Researcher: The target is 5 nucleotidase deoxy cytosolic type C, with this sequence: MERVIIDMDEVIADPMGAMITWYEKEYGLTVDLTKMKGSWVPGFPEQHQPLIRARLFEPGFFRDLPVMKDSVDVLKEMNKRYEIFIVSAATEFPNSLKDKLDWLMEHFPFFTWKQLVLCGEKRMVFGDHMIDDHVRHLQHFNGRKHLFTAAHNMDISGYDRINSWQDAAAIFLK

The starting minibinder is: SVEELKKRLDPSHTPEERKFVMSMWLLIKMRQGEISPRDQAEVKLMMARDEGDEAAIRKYEEFIASQ

A model of the two together, with the target as the first chain:
């Protein structure tokens, strides 16, 4: 059974979308999408960027994130055919660890606690496929690499892409 | 809504910036399931008109009309 390594943030959970929605409602201001190449925090007004970073450290932020469209249904079927691990580089935000476990168990109840890996570095992760939105994680991976399209990577070339969970279904569930 | 996207577009944007804003906004909305197929087609039509892609313009106008 092939092993598939799947990132959490910007792949099955939407922290950027959550932050944009909260910010625009809270402050009545519009984020500047033109400034989001490579990283999404620069799209927020400069005076509020420290606040945006601070929210990533707050208990509860990661607990209530939106789920990416179609990810639950597609991963439910993939879990019958593949050995799936959700791998999140999460230790930079220590308060996120329990939130991410609880979030995953709520929305993806067909996964077990053994299928979540919370880490700081992904270079030791071994598998047959990796789905990740960051090139820094894909570039050292030993298997087939799939760049999951996110706002910050839209200009990146040189990787096979997955643009949606429906694209993932076409690849993995044929 | 497509009106929300239009508020994010600025006449001072370069064609490249304009395309990036439309593409990113569409990506965000599609990932959350917060955009209808009709509104997706409207955004794609805006991009096709910017590029002068006559075949894409006809394709998306026909799709929108069928909704």
């Amino acid at each position: 059974m092939e092993r598939v390594i799947i990132d959490m943030d910007e792949v099955i959970a939407d922290p950027m979308g959550a932050m944009i929605t909260w910010y625009e409602k809270e402050y009545g201001l519009t984020v500047d999408l033109t400034k989001m190449k490579g990283s999404w925090v620069p799209g927020f007004p400069e005076q509020h960027q420290p606040l945006i970073r601070a929210r990533l450290f707050e208990p509860g932020f990661f607990r209530d994130l939106p789920v990416m469209k179609d990810s639950v249904d597609v991963l439910k079927e993939m879990n019958k055919r593949y050995e799936i691990f959700i791998v999140s580089a999460a230790t930079e935000f220590p308060n996120s660890l329990k939130d991410k476990l609880d979030w995953l168990m709520e929305h993806f109840p067909f996964f077990t606690w053994k299928q979540l890996v919370l880490c700081g570095e992904k270079r030791m992760v071994f598998g047959d496929h990796m789905i990740d939105d960051h090139v820094r994680h894909l570039q050292h991976f030993n298997g087939r690499k799939h760049l999951f399209t996110a706002a910050h990577n839209m200009d990146i070339s040189g990787y096979d892409r997955i643009n949606s969970w429906q694209d993932a279904a076409a690849i993995f569930l044929k | 809504s497509v009106e929300e996207l239009k508020k994010r577009l600025d006449p001072s944007h370069t064609p490249e910036e304009r395309k990036f804003v439309m593409s990113m906004w569409l990506l965000i909305k599609m990932r959350q399931g917060e955009i209808s197929p009709r509104d997706q087609a409207e955004v794609k039509l805006m991009m096709a008109r910017d590029e002068g892609d006559e075949a894409a313009i006809r394709k998306y106008e026909e799709f929108i009309a069928s909704q």

Modeller: All structures and outcomes here are computed, not measured, so real binding may differ.

Researcher: What does Arg31Asp do in the binder's second helix?

Modeller: Predicted binding is greatly reduced, so the starting design remains our reference, the best so far. Arg31 forms salt bridges with target Glu10 and Asp14, rests against Met68 and shares a backbone hydrogen bond with Lys69. The mutant has no reliable placement, plausibly because those acids repel aspartate.

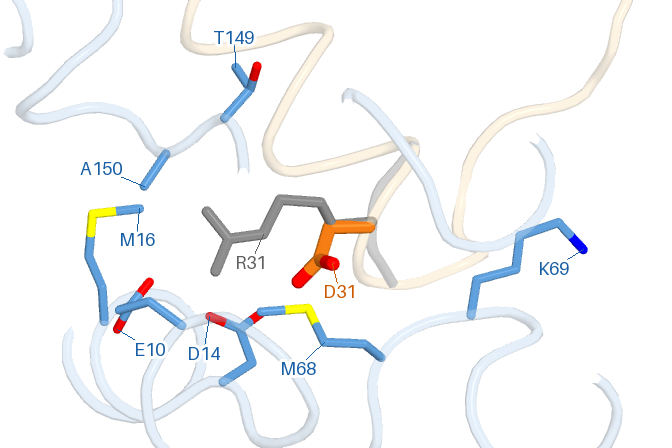
Arg31Asp is overlaid on the reference pose near target Glu10, Asp14, Met68 and Lys69, with the old side chain gray, the new one orange and target residues blue. Each close-up shows one of several predicted models, with close polar atoms joined by dashes; only those that persist from model to model count as bonds in the text.

Researcher: What about Ser23Leu with Met24Trp, on the same helix?

Modeller: The pair is far inferior by the score and is dropped. Binder Ser23 only grazes target Met154, while binder Met24 nestles among target Leu33, Met36, Ala151 and Met154. Tryptophan may be too large there, but the mutant's pose is uncertain and neither mutation can be blamed separately.

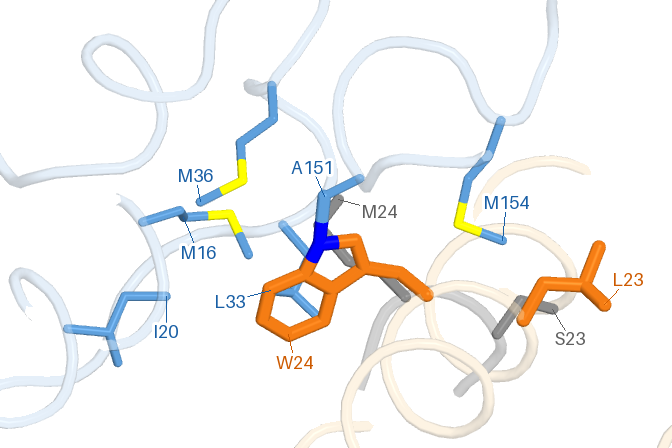
Ser23Leu and Met24Trp are shown with target Leu33, Met36, Ala151 and Met154.

Researcher: And Ser23Arg alone?

Modeller: Predicted binding is greatly improved, making this mutant the reference. Arginine lies against target Met154, hydrogen-bonds to its backbone and forms a salt bridge with Asp155. Its length and charge probably reach partners that serine cannot. Binder Phe20 also gains contact with target Met36, and binder Met24 with target Met16.

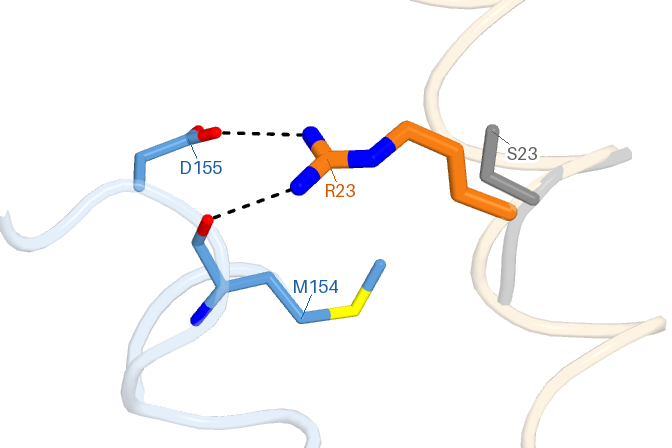
Ser23Arg is shown beside target Met154 and Asp155.

Researcher: How does Arg23Val compare?

Modeller: By the score it is far inferior, so Arg23 stays. Valine still touches target Met154 but loses the hydrogen bond and salt bridge, suggesting that nonpolar contact alone does not supply arginine's advantage.

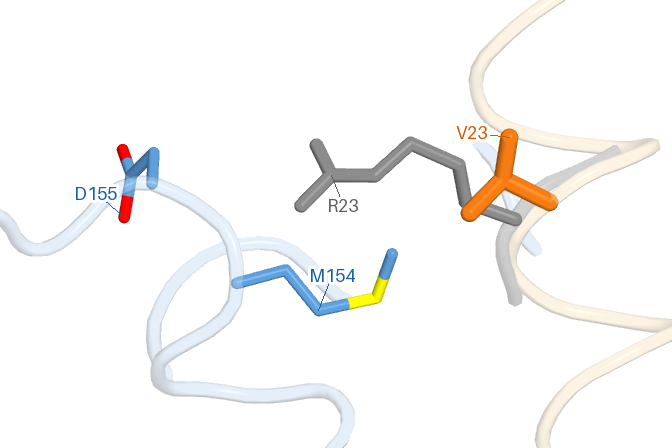
Arg23Val appears next to target Met154 and Asp155.

Researcher: What happens with Arg31Lys?

Modeller: Predicted binding is reduced, and the reference stands. Lysine keeps the contacts with target Met68 and the Glu10 and Lys69 backbones, adding Phe148 and a hydrogen bond to the Thr149 backbone. Yet both salt bridges disappear. Arginine's broad, branched tip may span the two acids in a way that lysine's single amine cannot.

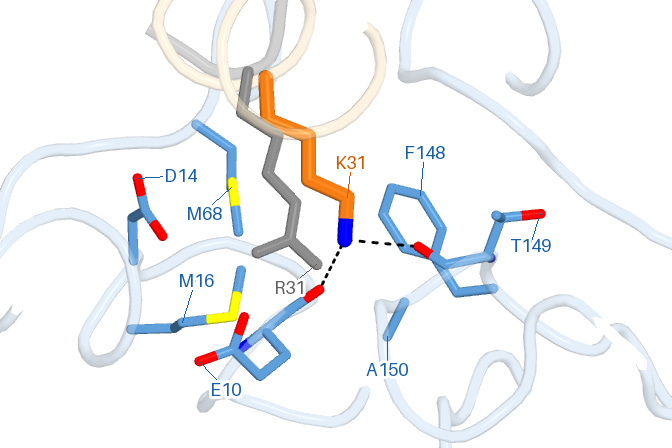
Arg31Lys is drawn among target Glu10, Asp14, Met68, Phe148 and Thr149.

Researcher: What about the neighbouring mutation Gln32Phe?

Modeller: This mutant is far inferior by the score and is set aside. Glutamine's hydrogen bond to target Asp14 gives way to ring packing against Met16 and Gly17. Further away, binder Phe20 trades target Leu33 and Met36 for Thr34, so accommodating the new ring may shift the helix unfavourably.

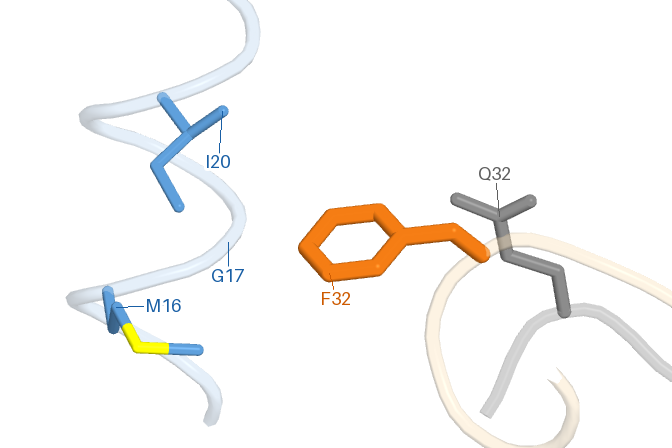
Gln32Phe is shown near target Met16, Gly17 and Ile20, with the old binder overlaid on the new pose.

Researcher: And Gln32Arg?

Modeller: It is superior by the score and becomes the reference, alongside the retained Arg23. The hydrogen bond to target Asp14 is replaced by contact with Pro66, and binder Glu4 no longer sits near the like-charged target Glu24. Reduced repulsion may help, though these contacts do not clearly explain the gain.

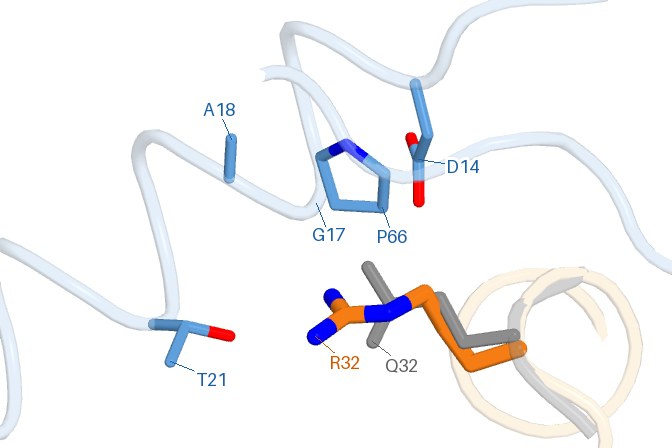
Gln32Arg appears with target Asp14, Gly17, Thr21 and Pro66.

Researcher: How do Phe20Arg and Met24Val fare together in the second helix?

Modeller: Predicted binding is improved, and both join the reference. Phe20 lies against target Leu33, Met36, Lys37 and Met154. Arg20 instead touches target Thr34, hydrogen-bonds to the Ala151 backbone and pairs with Asp155, despite the nearby positive Lys37. The smaller Val24 keeps target Leu33, Ala151 and Met154 but gives up Met16 and Met36.

Meanwhile, binder Arg23 loses its salt bridge and hydrogen bond, and binder Arg32 gains a salt bridge with target Asp14. The rearranged charge pairing may help, but neither mutation can be credited alone.

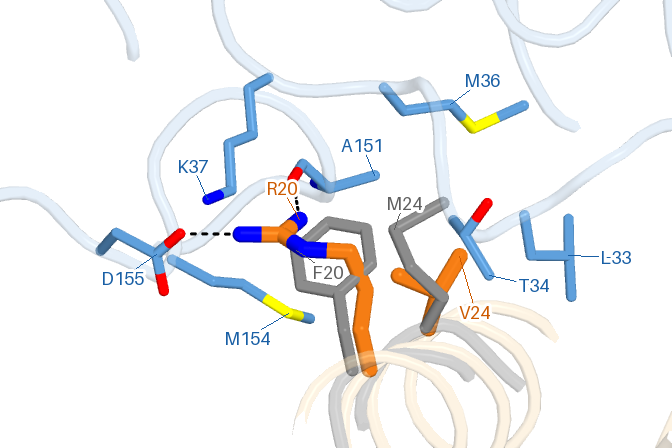
Phe20Arg and Met24Val are drawn with target Leu33, Thr34, Lys37, Ala151, Met154 and Asp155.

Researcher: What does Arg31Glu do?

Modeller: Predicted binding is sharply reduced, so Arg31 stays. No dependable pose emerges for the mutant. As with aspartate, the likely cause is a negative charge placed where arginine pairs with target Glu10 and Asp14.

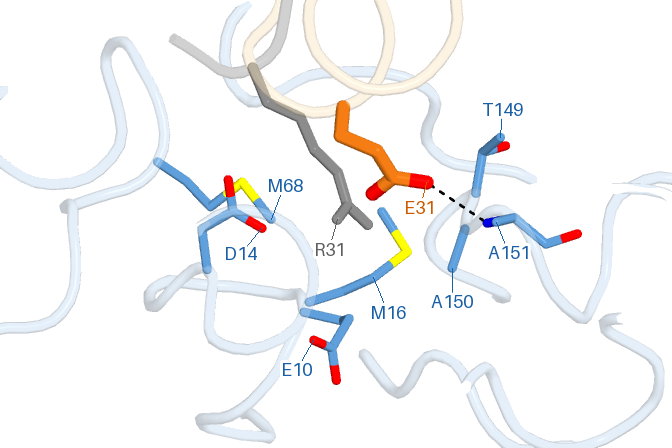
Arg31Glu is shown near target Glu10, Asp14, Met68 and Thr149.

Researcher: What about Ser12Lys, in a binder loop?

Modeller: Predicted binding is essentially unchanged, and the reference keeps serine. Neither residue makes lasting contact with the target, which probably leaves the added charge without a partner.

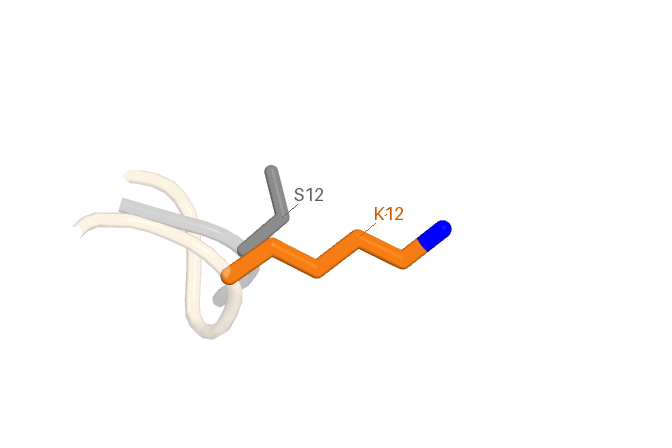
Ser12Lys is shown with no target residue close enough to draw.

Researcher: And Asp50Glu, in the binder's third helix?

Modeller: The mutant is about level by the score and is not carried forward. It lengthens the side chain while keeping the charge, at a position where neither acid consistently meets the target.

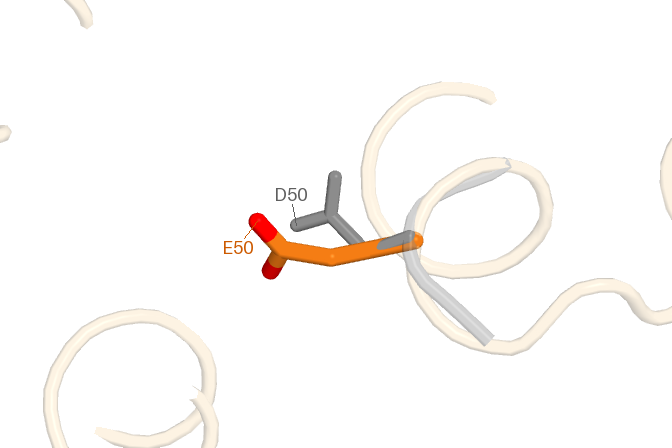
Asp50Glu appears without any target residue in drawing range.

Researcher: How does Arg8Ala fare in the binder's first helix?

Modeller: It is inferior by the score, so Arg8 remains. Arginine forms a salt bridge with target Glu24, lies along Thr30 and Leu33, and hydrogen-bonds to the Val31 backbone. Alanine loses all of this. New contacts from binder His13 and Arg23 apparently do not compensate.

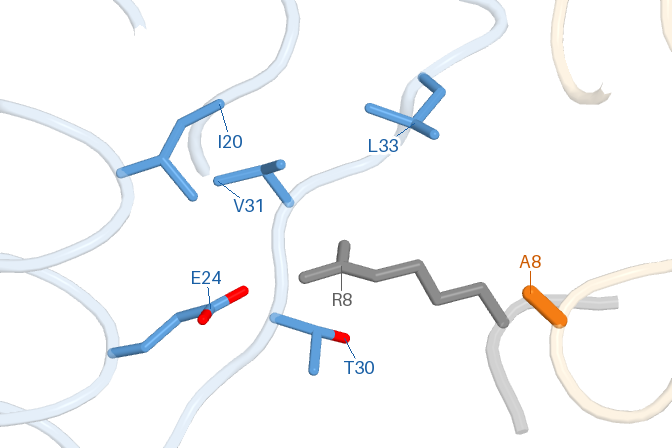
Arg8Ala is drawn with target Glu24, Thr30, Val31 and Leu33.

Researcher: What happens with Arg31Leu?

Modeller: Predicted binding is reduced, leaving the reference as it is. Leucine fits against target Met68 and Phe148 and preserves the backbone bond to Lys69. Its nonpolar side chain cannot make arginine's salt bridges or hydrogen bonds, which likely explains the cost. Binder Arg32 also loses hold of target Gly17.

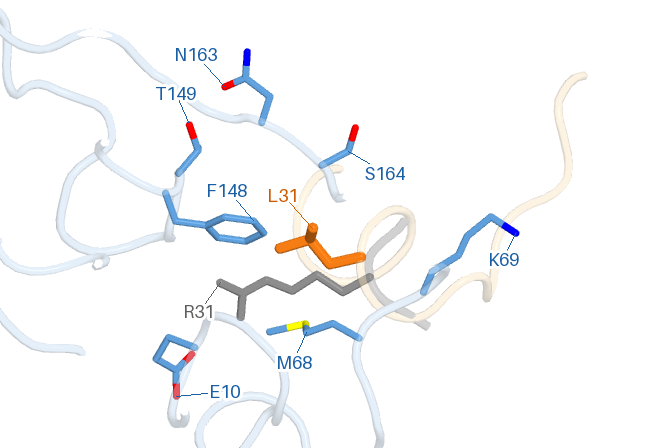
Arg31Leu appears among target Glu10, Met68, Lys69 and Phe148.

Researcher: What about Arg8Val combined with Glu17Lys?

Modeller: By the score the pair is inferior, and neither is kept. Valine, like alanine, loses Arg8's contacts, while position 17 in the binder's second helix touches target Thr34 with either side chain. Binder Arg20 and Arg31 also lose hydrogen bonds to the target backbone. Removing Arg8 could suffice to explain the result, so lysine's own effect is unclear.

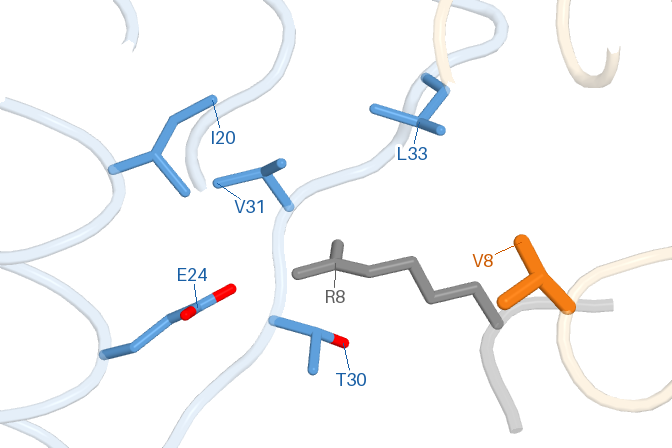
Arg8Val is shown beside target Glu24, Thr30, Val31 and Leu33.

Researcher: And Arg31Phe?

Modeller: Predicted binding is greatly reduced, and Arg31 is retained. Like leucine, phenylalanine meets target Met68 and Phe148 and keeps the Lys69 backbone bond, while losing the salt bridges. The rigid ring may fit less easily, but the contacts do not explain why it costs more than leucine.

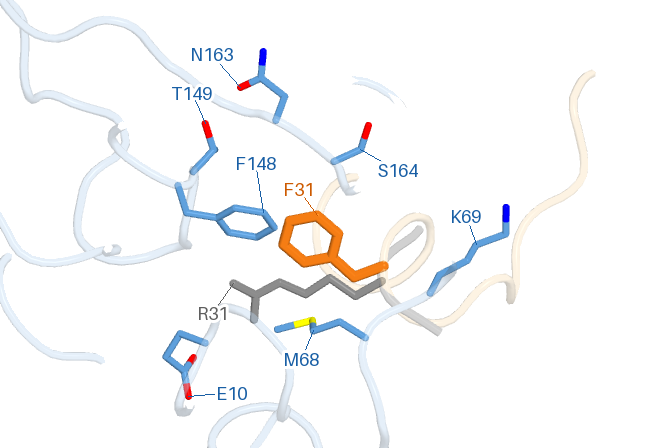
Arg31Phe is drawn with target Glu10, Met68, Lys69 and Phe148.

Researcher: How do Arg20Lys and Val24Met fare together?

Modeller: They are far inferior by the score, so the reference holds. Lysine only brushes target Thr34, Lys37 and Asp155, without arginine's salt bridge or its hydrogen bond to Ala151. Methionine touches the same target residues as valine, while binder Arg8, Val21 and Arg31 lose contacts. Weaker anchoring at position 20 is plausible, though the mutations' effects cannot be separated.

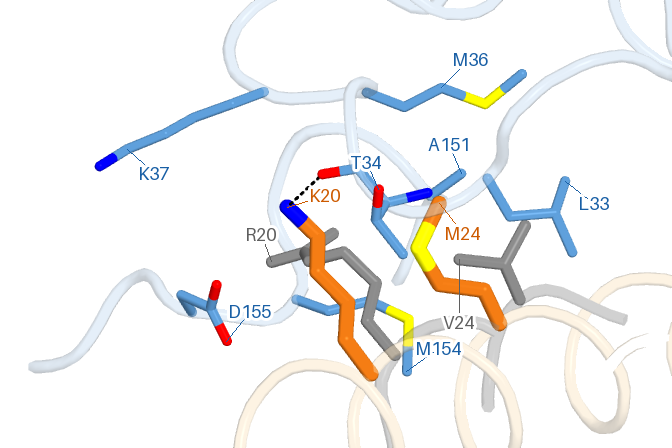
Arg20Lys and Val24Met appear with target Leu33, Thr34, Lys37, Ala151, Met154 and Asp155.

Researcher: What does Glu17Leu do?

Modeller: Predicted binding is strongly reduced, so Glu17 stays. Both side chains rest against target Thr34. Binder Arg32 loses its packing against target Gly17, while binder Arg20 and Trp25 gain contacts. These modest changes do not account for so large a drop.

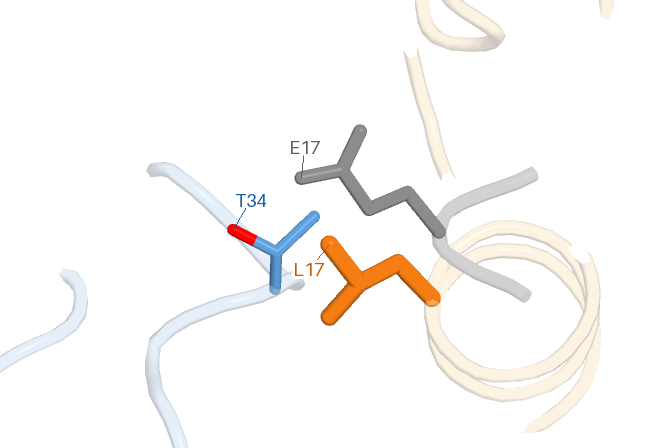
Glu17Leu is shown next to target Thr34.

Researcher: What about Leu27Tyr, in the binder's second helix?

Modeller: This mutant is far inferior by the score and is not kept. Leucine sits against target Ala150, Ala151 and Met154. Tyrosine exchanges Ala151 for Thr149, also hydrogen-bonding to its backbone. However, binder Val21 loses target Leu33, binder Val24 loses target Ala151, and binder Arg31 loses its bond to the target Glu10 backbone. The larger ring may nudge its neighbours out of place.

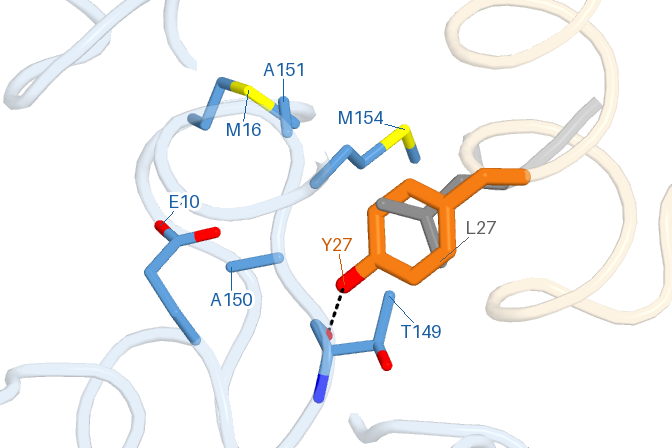
Leu27Tyr is drawn among target Glu10, Thr149, Ala150, Ala151 and Met154.

Researcher: Which design is best overall?

Modeller: The one carrying Phe20Arg, Ser23Arg, Met24Val and Gln32Arg. It is far superior to the start by the score, and its interface is confidently predicted. Its sequence is: SVEELKKRLDPSHTPEERKRVMRVWLLIKMRRGEISPRDQAEVKLMMARDEGDEAAIRKYEEFIASQ

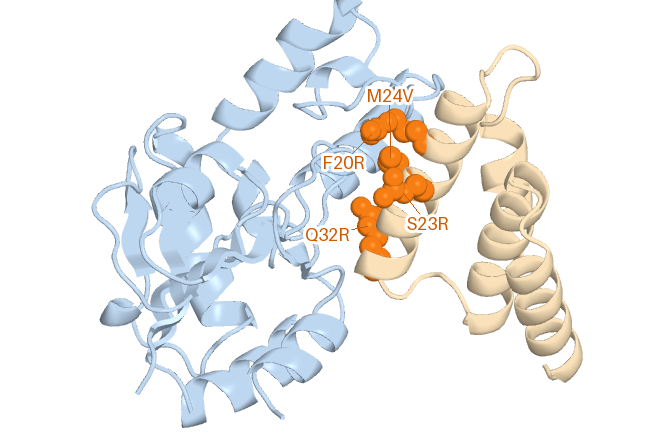
The whole final complex shows the target in pale blue and the binder in pale orange, with side chains that differ from the start as orange spheres.

Researcher: What does this target want from a binder?

Modeller: The predictions favor a compact nonpolar helix face bordered by arginines that reach the target's acids. Binder Arg31 pairs with target Glu10 and Asp14, and no tested replacement matches it, even lysine. Binder Arg8, Arg20 and Arg32 pair with target Glu24, Asp155 and Asp14, respectively. Arginine is also favored at binder position 23, although in the final design it only lies against target Met154.

Between them, binder Val21, Val24, Leu27 and Ile28 cover target Met16, Leu33, Ala150, Ala151 and Met154, where modest aliphatic side chains appear suitable. Binder Glu17 is preferred over leucine for unclear reasons, while positions 12 and 50 tolerate the mutations tried.

The predictions argue against acids at binder position 31, short nonpolar replacements for the arginines at 8 and 23, and aromatic rings at 27, 31, 32 and possibly 24.